The surface that the binder covers on this bacterial secondary thiamine-phosphate synthase is assembled from helices, strands and loops. It mixes charged side chains with nonpolar ones, so it offers both ion pairs and places to bury hydrocarbon.

The target sequence is: MATGQLEIVVRGQGLHEFTRQVEGWLSSHSNGGDGLCTLFIQHTSASLLIQENADPSARVDLENWLNRLVPENDPLYTHTLEGPDDMPAHIKAALTASSLSIPVIDGRLALGTWQGIYLWEHRYHAGARRVMLHLSL

The binder, a helical miniprotein of 85 residues, starts as: GGVLREKELARLLRKARAGRADAIEMFKLLKHYRDEVEYYAIQGDREAAREYLRDLEALAPLARDPEVARLGRAYIEETRELLAQ

Backbone model:
Amino acid sequence: MATGQLEIVVRGQGLHEFTRQVEGWLSSHSNGGDGLCTLFIQHTSASLLIQENADPSARVDLENWLNRLVPENDPLYTHTLEGPDDMPAHIKAALTASSLSIPVIDGRLALGTWQGIYLWEHRYHAGARRVMLHLSL
Amino acid sequence: GGVLREKELARLLRKARAGRADAIEMFKLLKHYRDEVEYYAIQGDREAAREYLRDLEALAPLARDPEVARLGRAYIEETRELLAQ
């Protein structure tokens, strides 16, 4: 078993693929066999997603859709001191995943051809987000 | 998915330049270069990112499958916009 973490640099709100970083970590910690790689986002205002990594229009549509679903400045929000994107970010994270588990086959993630691993940043400002990794063999 | 290993990248480049890469192989190659542009742009290394963008621009016209060709053009547009910011 192995445990680690990645710091994922985000440019602001939206989907940020980090498949490359996970595969790099896996290649350094795998014995070439079968197992399970679990990812966990250590934040309440970002989330994780397995999604299409080929056509950019799919990402744009997903980002726009979730932003329409969870508006800023809803008069029913009472948690308002952290700026207009904060309560929406909590809701967006609550609607999406905090963890992913991906099979490892022959030392590689069992992702389909079109699948990527995404960090979904829900806040506006750029920064870094911490993702924990656990490899069970 | 994922990042191409060095040996596979070399193999795909040889096939693409010889006109022998199939649609999946060409897609993997174009996505690799798109991902490299993004990686270096995020790291602030704009010179490396532009170098990978030139490579992407040279490889995309080799795509014969219409859907892969469309993706190649979309990748170029996306990465040009990223580097214009």

All structures and outcomes here come from computer prediction, and none has been measured. Each step is compared with the parent sequence, meaning the best design so far.

The first step puts phenylalanine in place of Tyr39, in the binder's second helix, and lysine in place of Glu78, in its fourth. The starting design cannot be placed reliably on the target, so neither old residue has known partners. The calculation disfavors the pair. The placement stays uncertain, and the lost hydroxyl cannot be judged apart from the reversed charge.

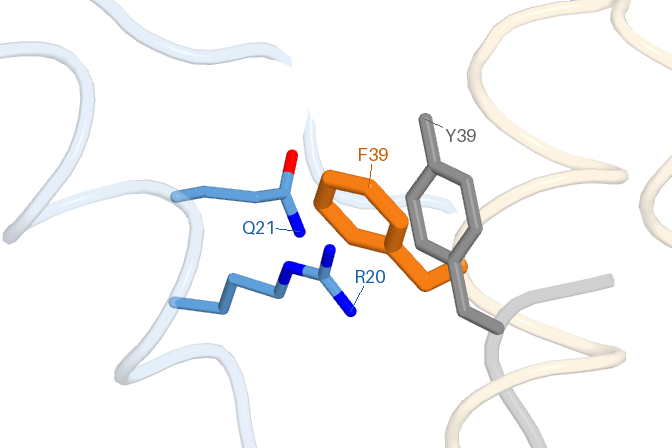
Phenylalanine in place of binder Tyr39, with the old side chain gray, the new one orange and target Arg20 and Gln21 blue. These views use one predicted model apiece and draw its polar contacts as dashes; a bond that most other predictions lack is treated as absent in the text.

Next comes arginine in place of Glu78 alone, again with no known contacts to lose. This variant is expected to be a weaker binder. It too lacks a settled position, though the two steps together suggest that positive charge is unwelcome here.

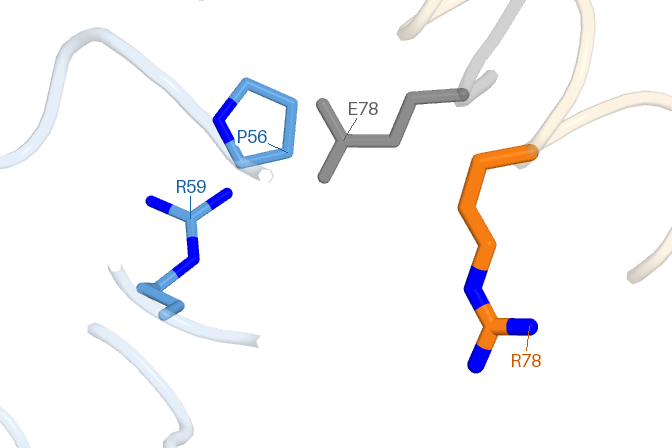
Arginine in place of binder Glu78, with target Pro56 and Arg59.

Tryptophan then goes in place of both Ile42, in the second helix, and Leu82, in the fourth, neither of which has assignable partners. The change is predicted to be harmful. The larger rings bring no defined complex, and no contacts are available to explain why.

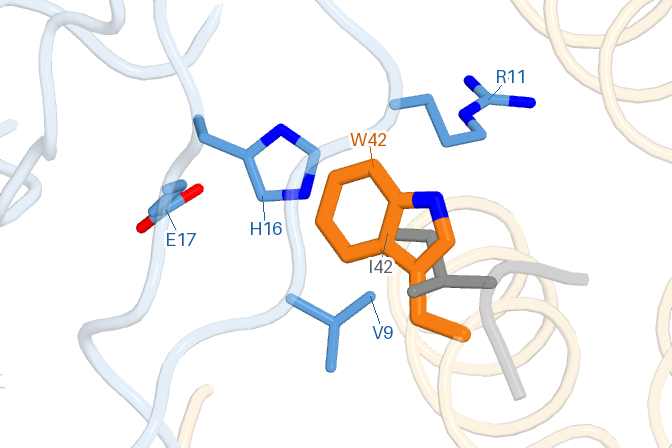
Tryptophan in place of binder Ile42, with target Val9, Arg11, His16 and Glu17.

Valine in place of Ile24 shortens a second-helix side chain whose neighbors on the target are unknown. It is predicted to be harmless but no help. The binder still has no clear orientation, and the parent sequence stays.

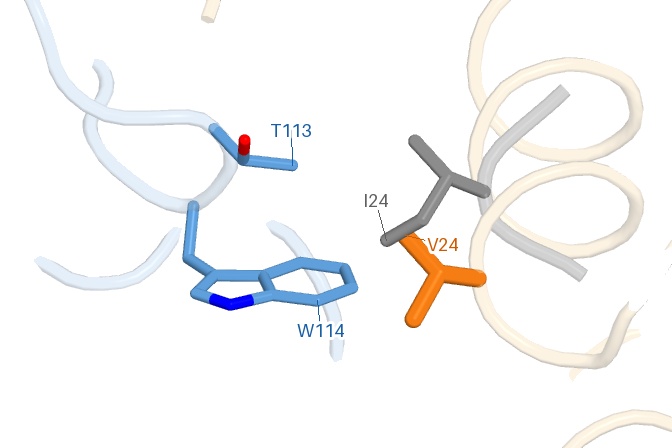
Valine in place of binder Ile24, with target Thr113 and Trp114.

Glycine in place of Ala74 removes a methyl group from the fourth helix, also without established contacts. A weaker binder is expected. Docking remains unresolved, but glycine's general tendency to loosen helices is a possible cause.

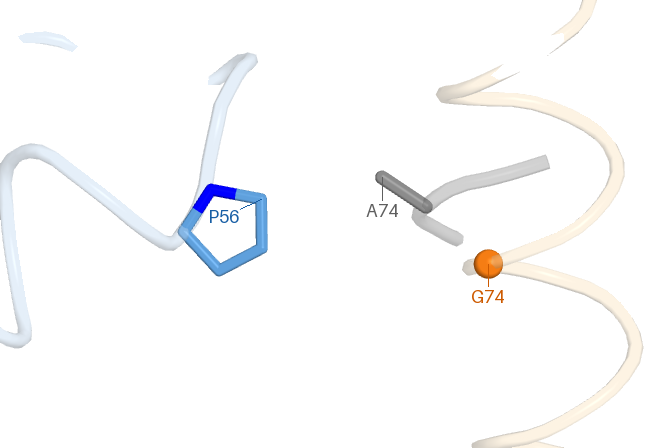
Glycine in place of binder Ala74, with target Pro56.

Leucine in place of Asp35 makes an acidic second-helix position nonpolar; the aspartate has no identifiable partner. The substitution is predicted to stabilize the complex greatly and enters the parent sequence. The binder now takes a definite position, with Leu35 resting against target Glu17. Aspartate probably repelled that glutamate, whereas leucine can cover the hydrocarbon part of its side chain.

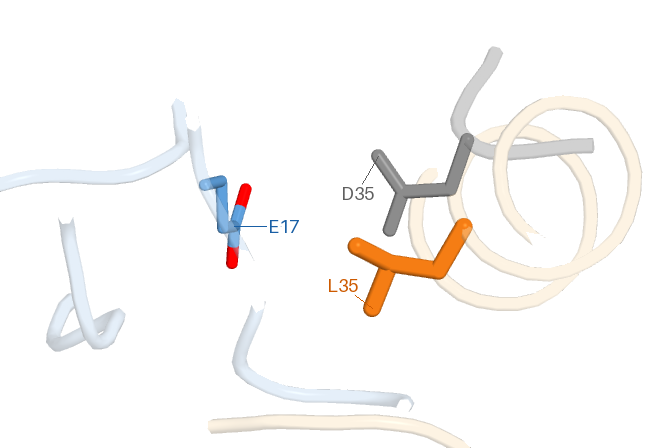
Leucine in place of binder Asp35, with target Glu17.

The next step combines leucine in place of Val3, in the N-terminal loop, with tryptophan in place of Leu71, in the fourth helix. Val3 touches target Arg20 and hydrogen-bonds through its backbone to Glu23 and Arg108, while Leu71 lies against target Ala54 and Asp55. The calculation favors the pair, and both are carried forward.

Leu3 keeps the Arg20 and Glu23 contacts but loses the Arg108 bond. Trp71 retains both of its predecessor's partners, reaches target Trp114 and adds a hydrogen bond to Asp55. Binder Tyr75 also meets target Pro56, while binder Lys31 leaves target Asn53. The broad indole ring plausibly fills the site better, although neither substitution can be credited separately.

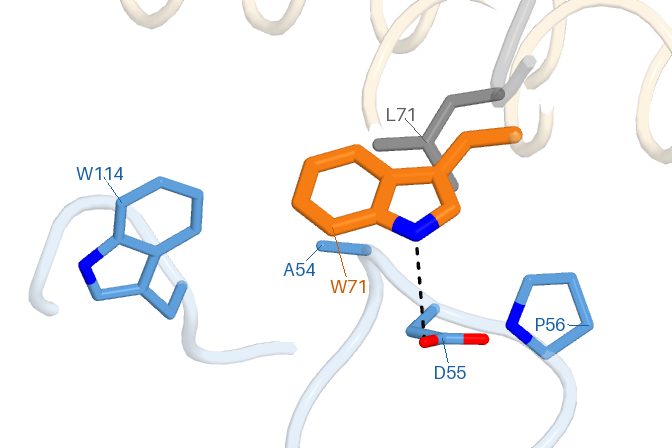
Tryptophan in place of binder Leu71, with target Ala54, Asp55, Pro56 and Trp114.

Two second-helix changes follow: leucine in place of Phe27 and phenylalanine in place of Leu35. Phe27 nestles among target Asn53, Ala54, Thr113 and Trp114, and Leu35 touches target Glu17. The result is expected to be a much weaker binder. Leu27 reaches only Ala54 and Trp114, while Phe35 adds Arg20 to its partners and binder Lys31 returns to Asn53. The thinner contact at position 27 is a likely cause, but this step cannot separate the two.

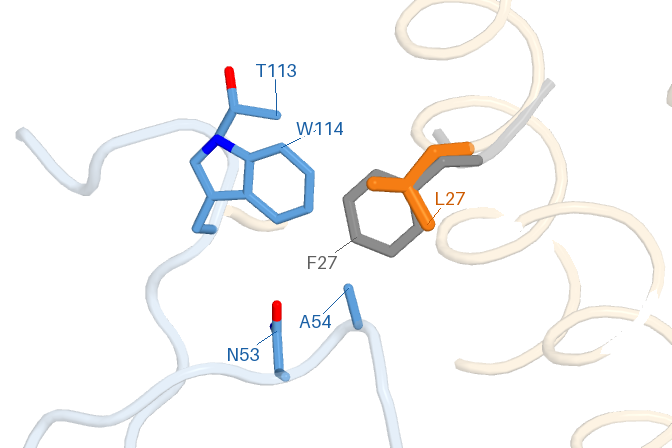
Leucine in place of binder Phe27, with target Asn53, Ala54, Thr113 and Trp114.

Aspartate in place of Glu36 shortens a second-helix residue that forms a salt bridge with target Arg20. This is predicted to be helpful, and Asp36 joins the parent sequence. The bridge survives, the backbone of binder Ala41 gains a hydrogen bond to target Arg11, and binder Ile24 slips off target Trp114. The shorter acid may seat the helix a little differently, but the contacts give no firm explanation.

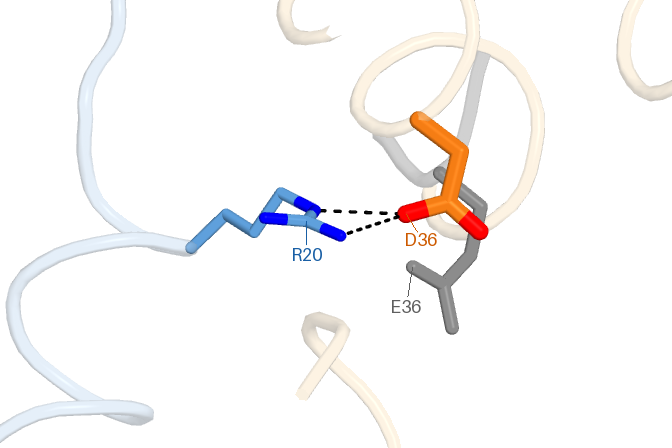
Aspartate in place of binder Glu36, with target Arg20.

Glutamine in place of Arg34, in the same helix, is then paired with glutamate in place of Asp36. Arg34 forms a salt bridge with target Glu17 and a hydrogen bond to the backbone of target Asn53; Asp36 pairs with Arg20. The calculation is essentially indifferent, and the parent sequence stands. Gln34 holds no lasting contact, while Glu36 keeps the bridge and also leans on Arg20. Binder Lys31 shifts from the backbone of target Thr113 to take over both of the arginine's interactions, which may cushion the loss.

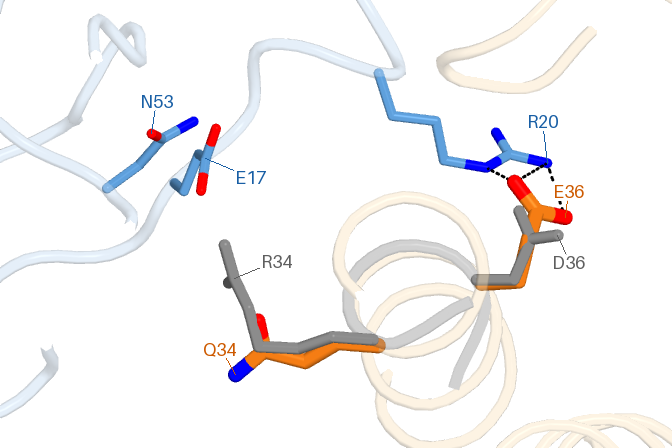
Glutamate in place of binder Asp36 and glutamine in place of Arg34, with target Glu17, Arg20 and Asn53.

Leucine in place of Phe27 now comes alone, removing the ring that touches target Asn53, Ala54, Thr113 and Trp114. It is predicted to destabilize the complex severely. Leucine again misses Asn53 and Thr113. Binder Gly1 moves from target Arg20 to Asn53, Gly112 and Thr113, and binder Leu3 and Leu35 lose contact with target Thr19 and Arg20, respectively. Being nonpolar seems insufficient here: the site apparently needs the breadth of the ring.

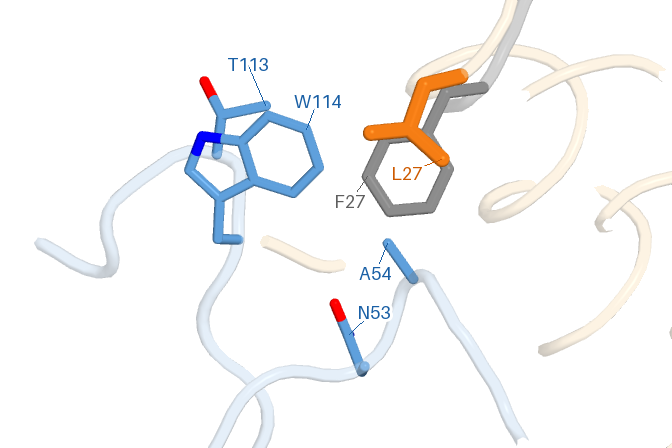
Leucine in place of binder Phe27, with target Asn53, Ala54, Thr113 and Trp114.

Arginine in place of Trp71 replaces the indole lying against target Ala54, Asp55 and Trp114. The calculation strongly disfavors it, and the binder no longer has a dependable position. Although arginine could in principle pair with Asp55, both leucine and tryptophan support a defined complex, which suggests that nonpolar cover matters more.

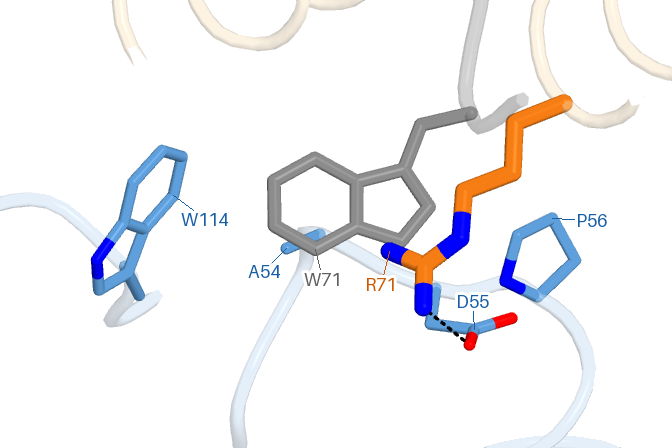
Arginine in place of binder Trp71, with target Ala54, Asp55, Pro56 and Trp114.

Glutamate in place of Gly1 adds a side chain at the binder's N-terminus, where the backbone hydrogen-bonds to target Arg20. The predicted effect is harmful. Glu1 finds no steady partner, and although binder Ile24 regains target Trp114, Leu3 parts from target Thr19 and Leu35 from Arg20. Added bulk or charge may keep the loop from lying close.

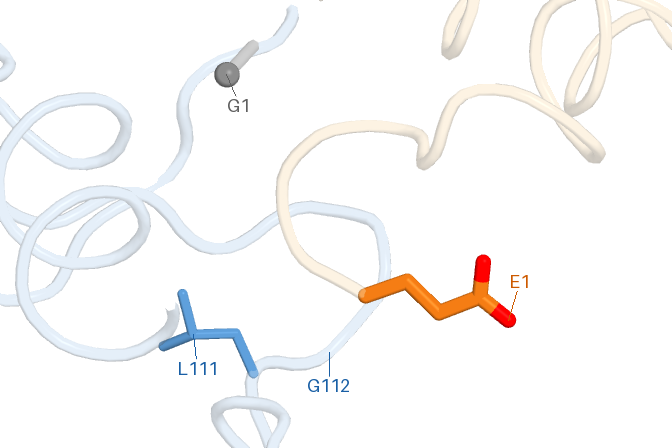
Glutamate in place of binder Gly1, with the old binder laid onto the new pose and target Leu111 and Gly112 drawn.

Proline in place of Arg34 and isoleucine in place of Asp36 alter the residues paired with target Glu17 and Arg20, the first also bonded to Asn53. A far weaker binder is expected. Neither newcomer holds on to the target, and binder Gly1, Leu3 and Arg5 lose contacts too, even though Lys31 again picks up Glu17 and Asn53. Proline may distort the helix, and isoleucine cannot answer the charge of Arg20; either could be responsible.

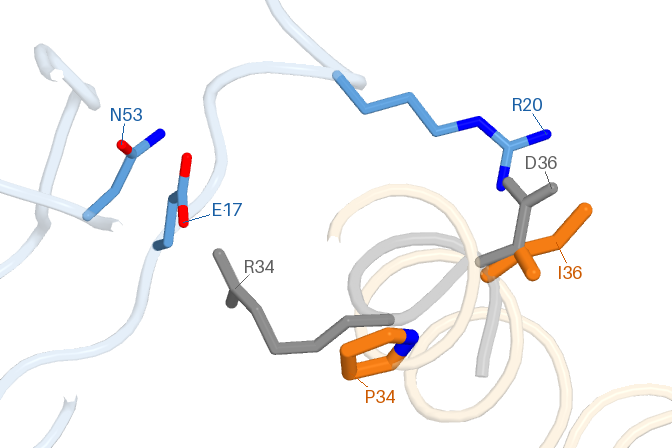
Proline in place of binder Arg34 and isoleucine in place of Asp36, with target Glu17, Arg20 and Asn53.

Another step puts arginine in place of Phe27 and glutamate in place of Gln85. Phe27 occupies its site beside target Asn53, Ala54, Thr113 and Trp114, whereas the C-terminal Gln85 only grazes target Arg11. The pair is predicted to be very harmful, and the binder's placement becomes uncertain. Given the result with leucine, loss of the ring is the likelier cause, though Glu85 is not tested alone.

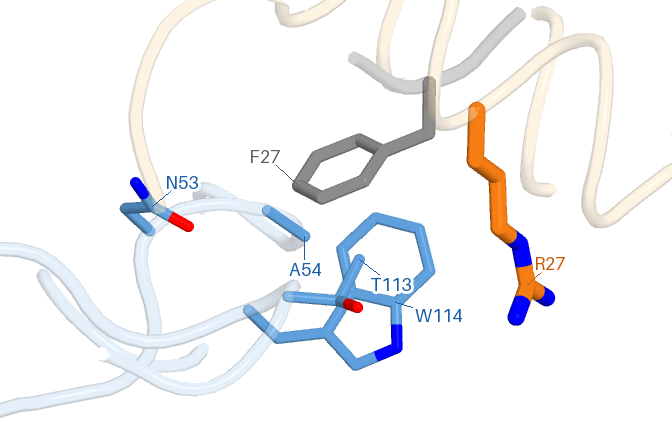
Arginine in place of binder Phe27, with target Asn53, Ala54, Thr113 and Trp114.

Tyrosine in place of Arg34 is combined with alanine in place of Leu82. The arginine engages target Glu17 and Asn53, and the leucine rests on target Arg11. Together they are predicted to be harmless, with no gain, and are not kept. Tyr34 makes no persistent contact, Ala82 only brushes Arg11, and binder Ala41 loses its bond to that residue. Binder Lys31 once more leaves Thr113 for Glu17, and binder Glu8 pairs with target Arg108, perhaps offsetting the losses.

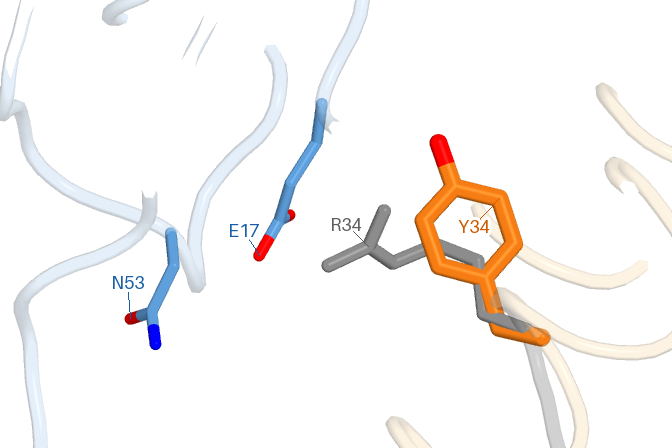
Tyrosine in place of binder Arg34, with target Glu17 and Asn53.

The best design overall carries Leu3, Leu35, Asp36 and Trp71. It has a confidently modelled interface and is expected to be a much stronger binder than the starting design.

Its sequence is: GGLLREKELARLLRKARAGRADAIEMFKLLKHYRLDVEYYAIQGDREAAREYLRDLEALAPLARDPEVARWGRAYIEETRELLAQ

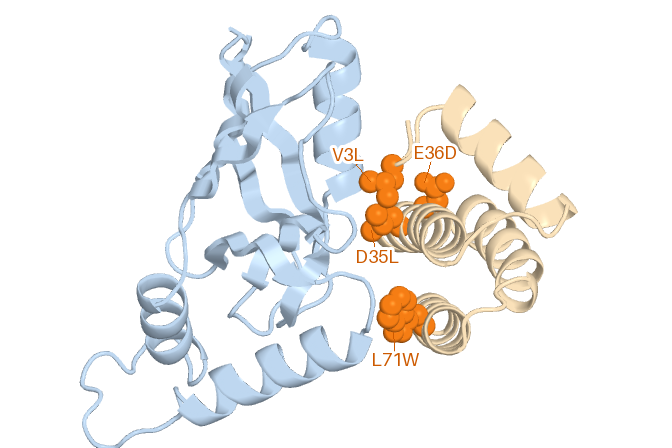
The whole final complex, with the target pale blue, the binder pale orange and the side chains that differ from the start as orange spheres.

For this target, the predictions favor broad nonpolar side chains against the loops bearing Ala54 and Trp114: phenylalanine at binder position 27 and, with less direct evidence, tryptophan at 71. They favor leucine over aspartate at binder position 35, beside target Glu17, and an acid at 36, preferably aspartate, opposite target Arg20. In the modelled complex, the binder's fourth helix adds Ala74 and Tyr75 against target Pro56, and salt bridges from Arg70 to target Asp55 and from Glu78 to target Arg59.

Binder Arg34 appears replaceable by glutamine or tyrosine, perhaps because Lys31 can stand in for it. The calculations argue against a smaller or charged residue at binder position 27, arginine at 71 or 78, glycine at 74, glutamate at 1, and proline at 34 combined with loss of the acid at 36.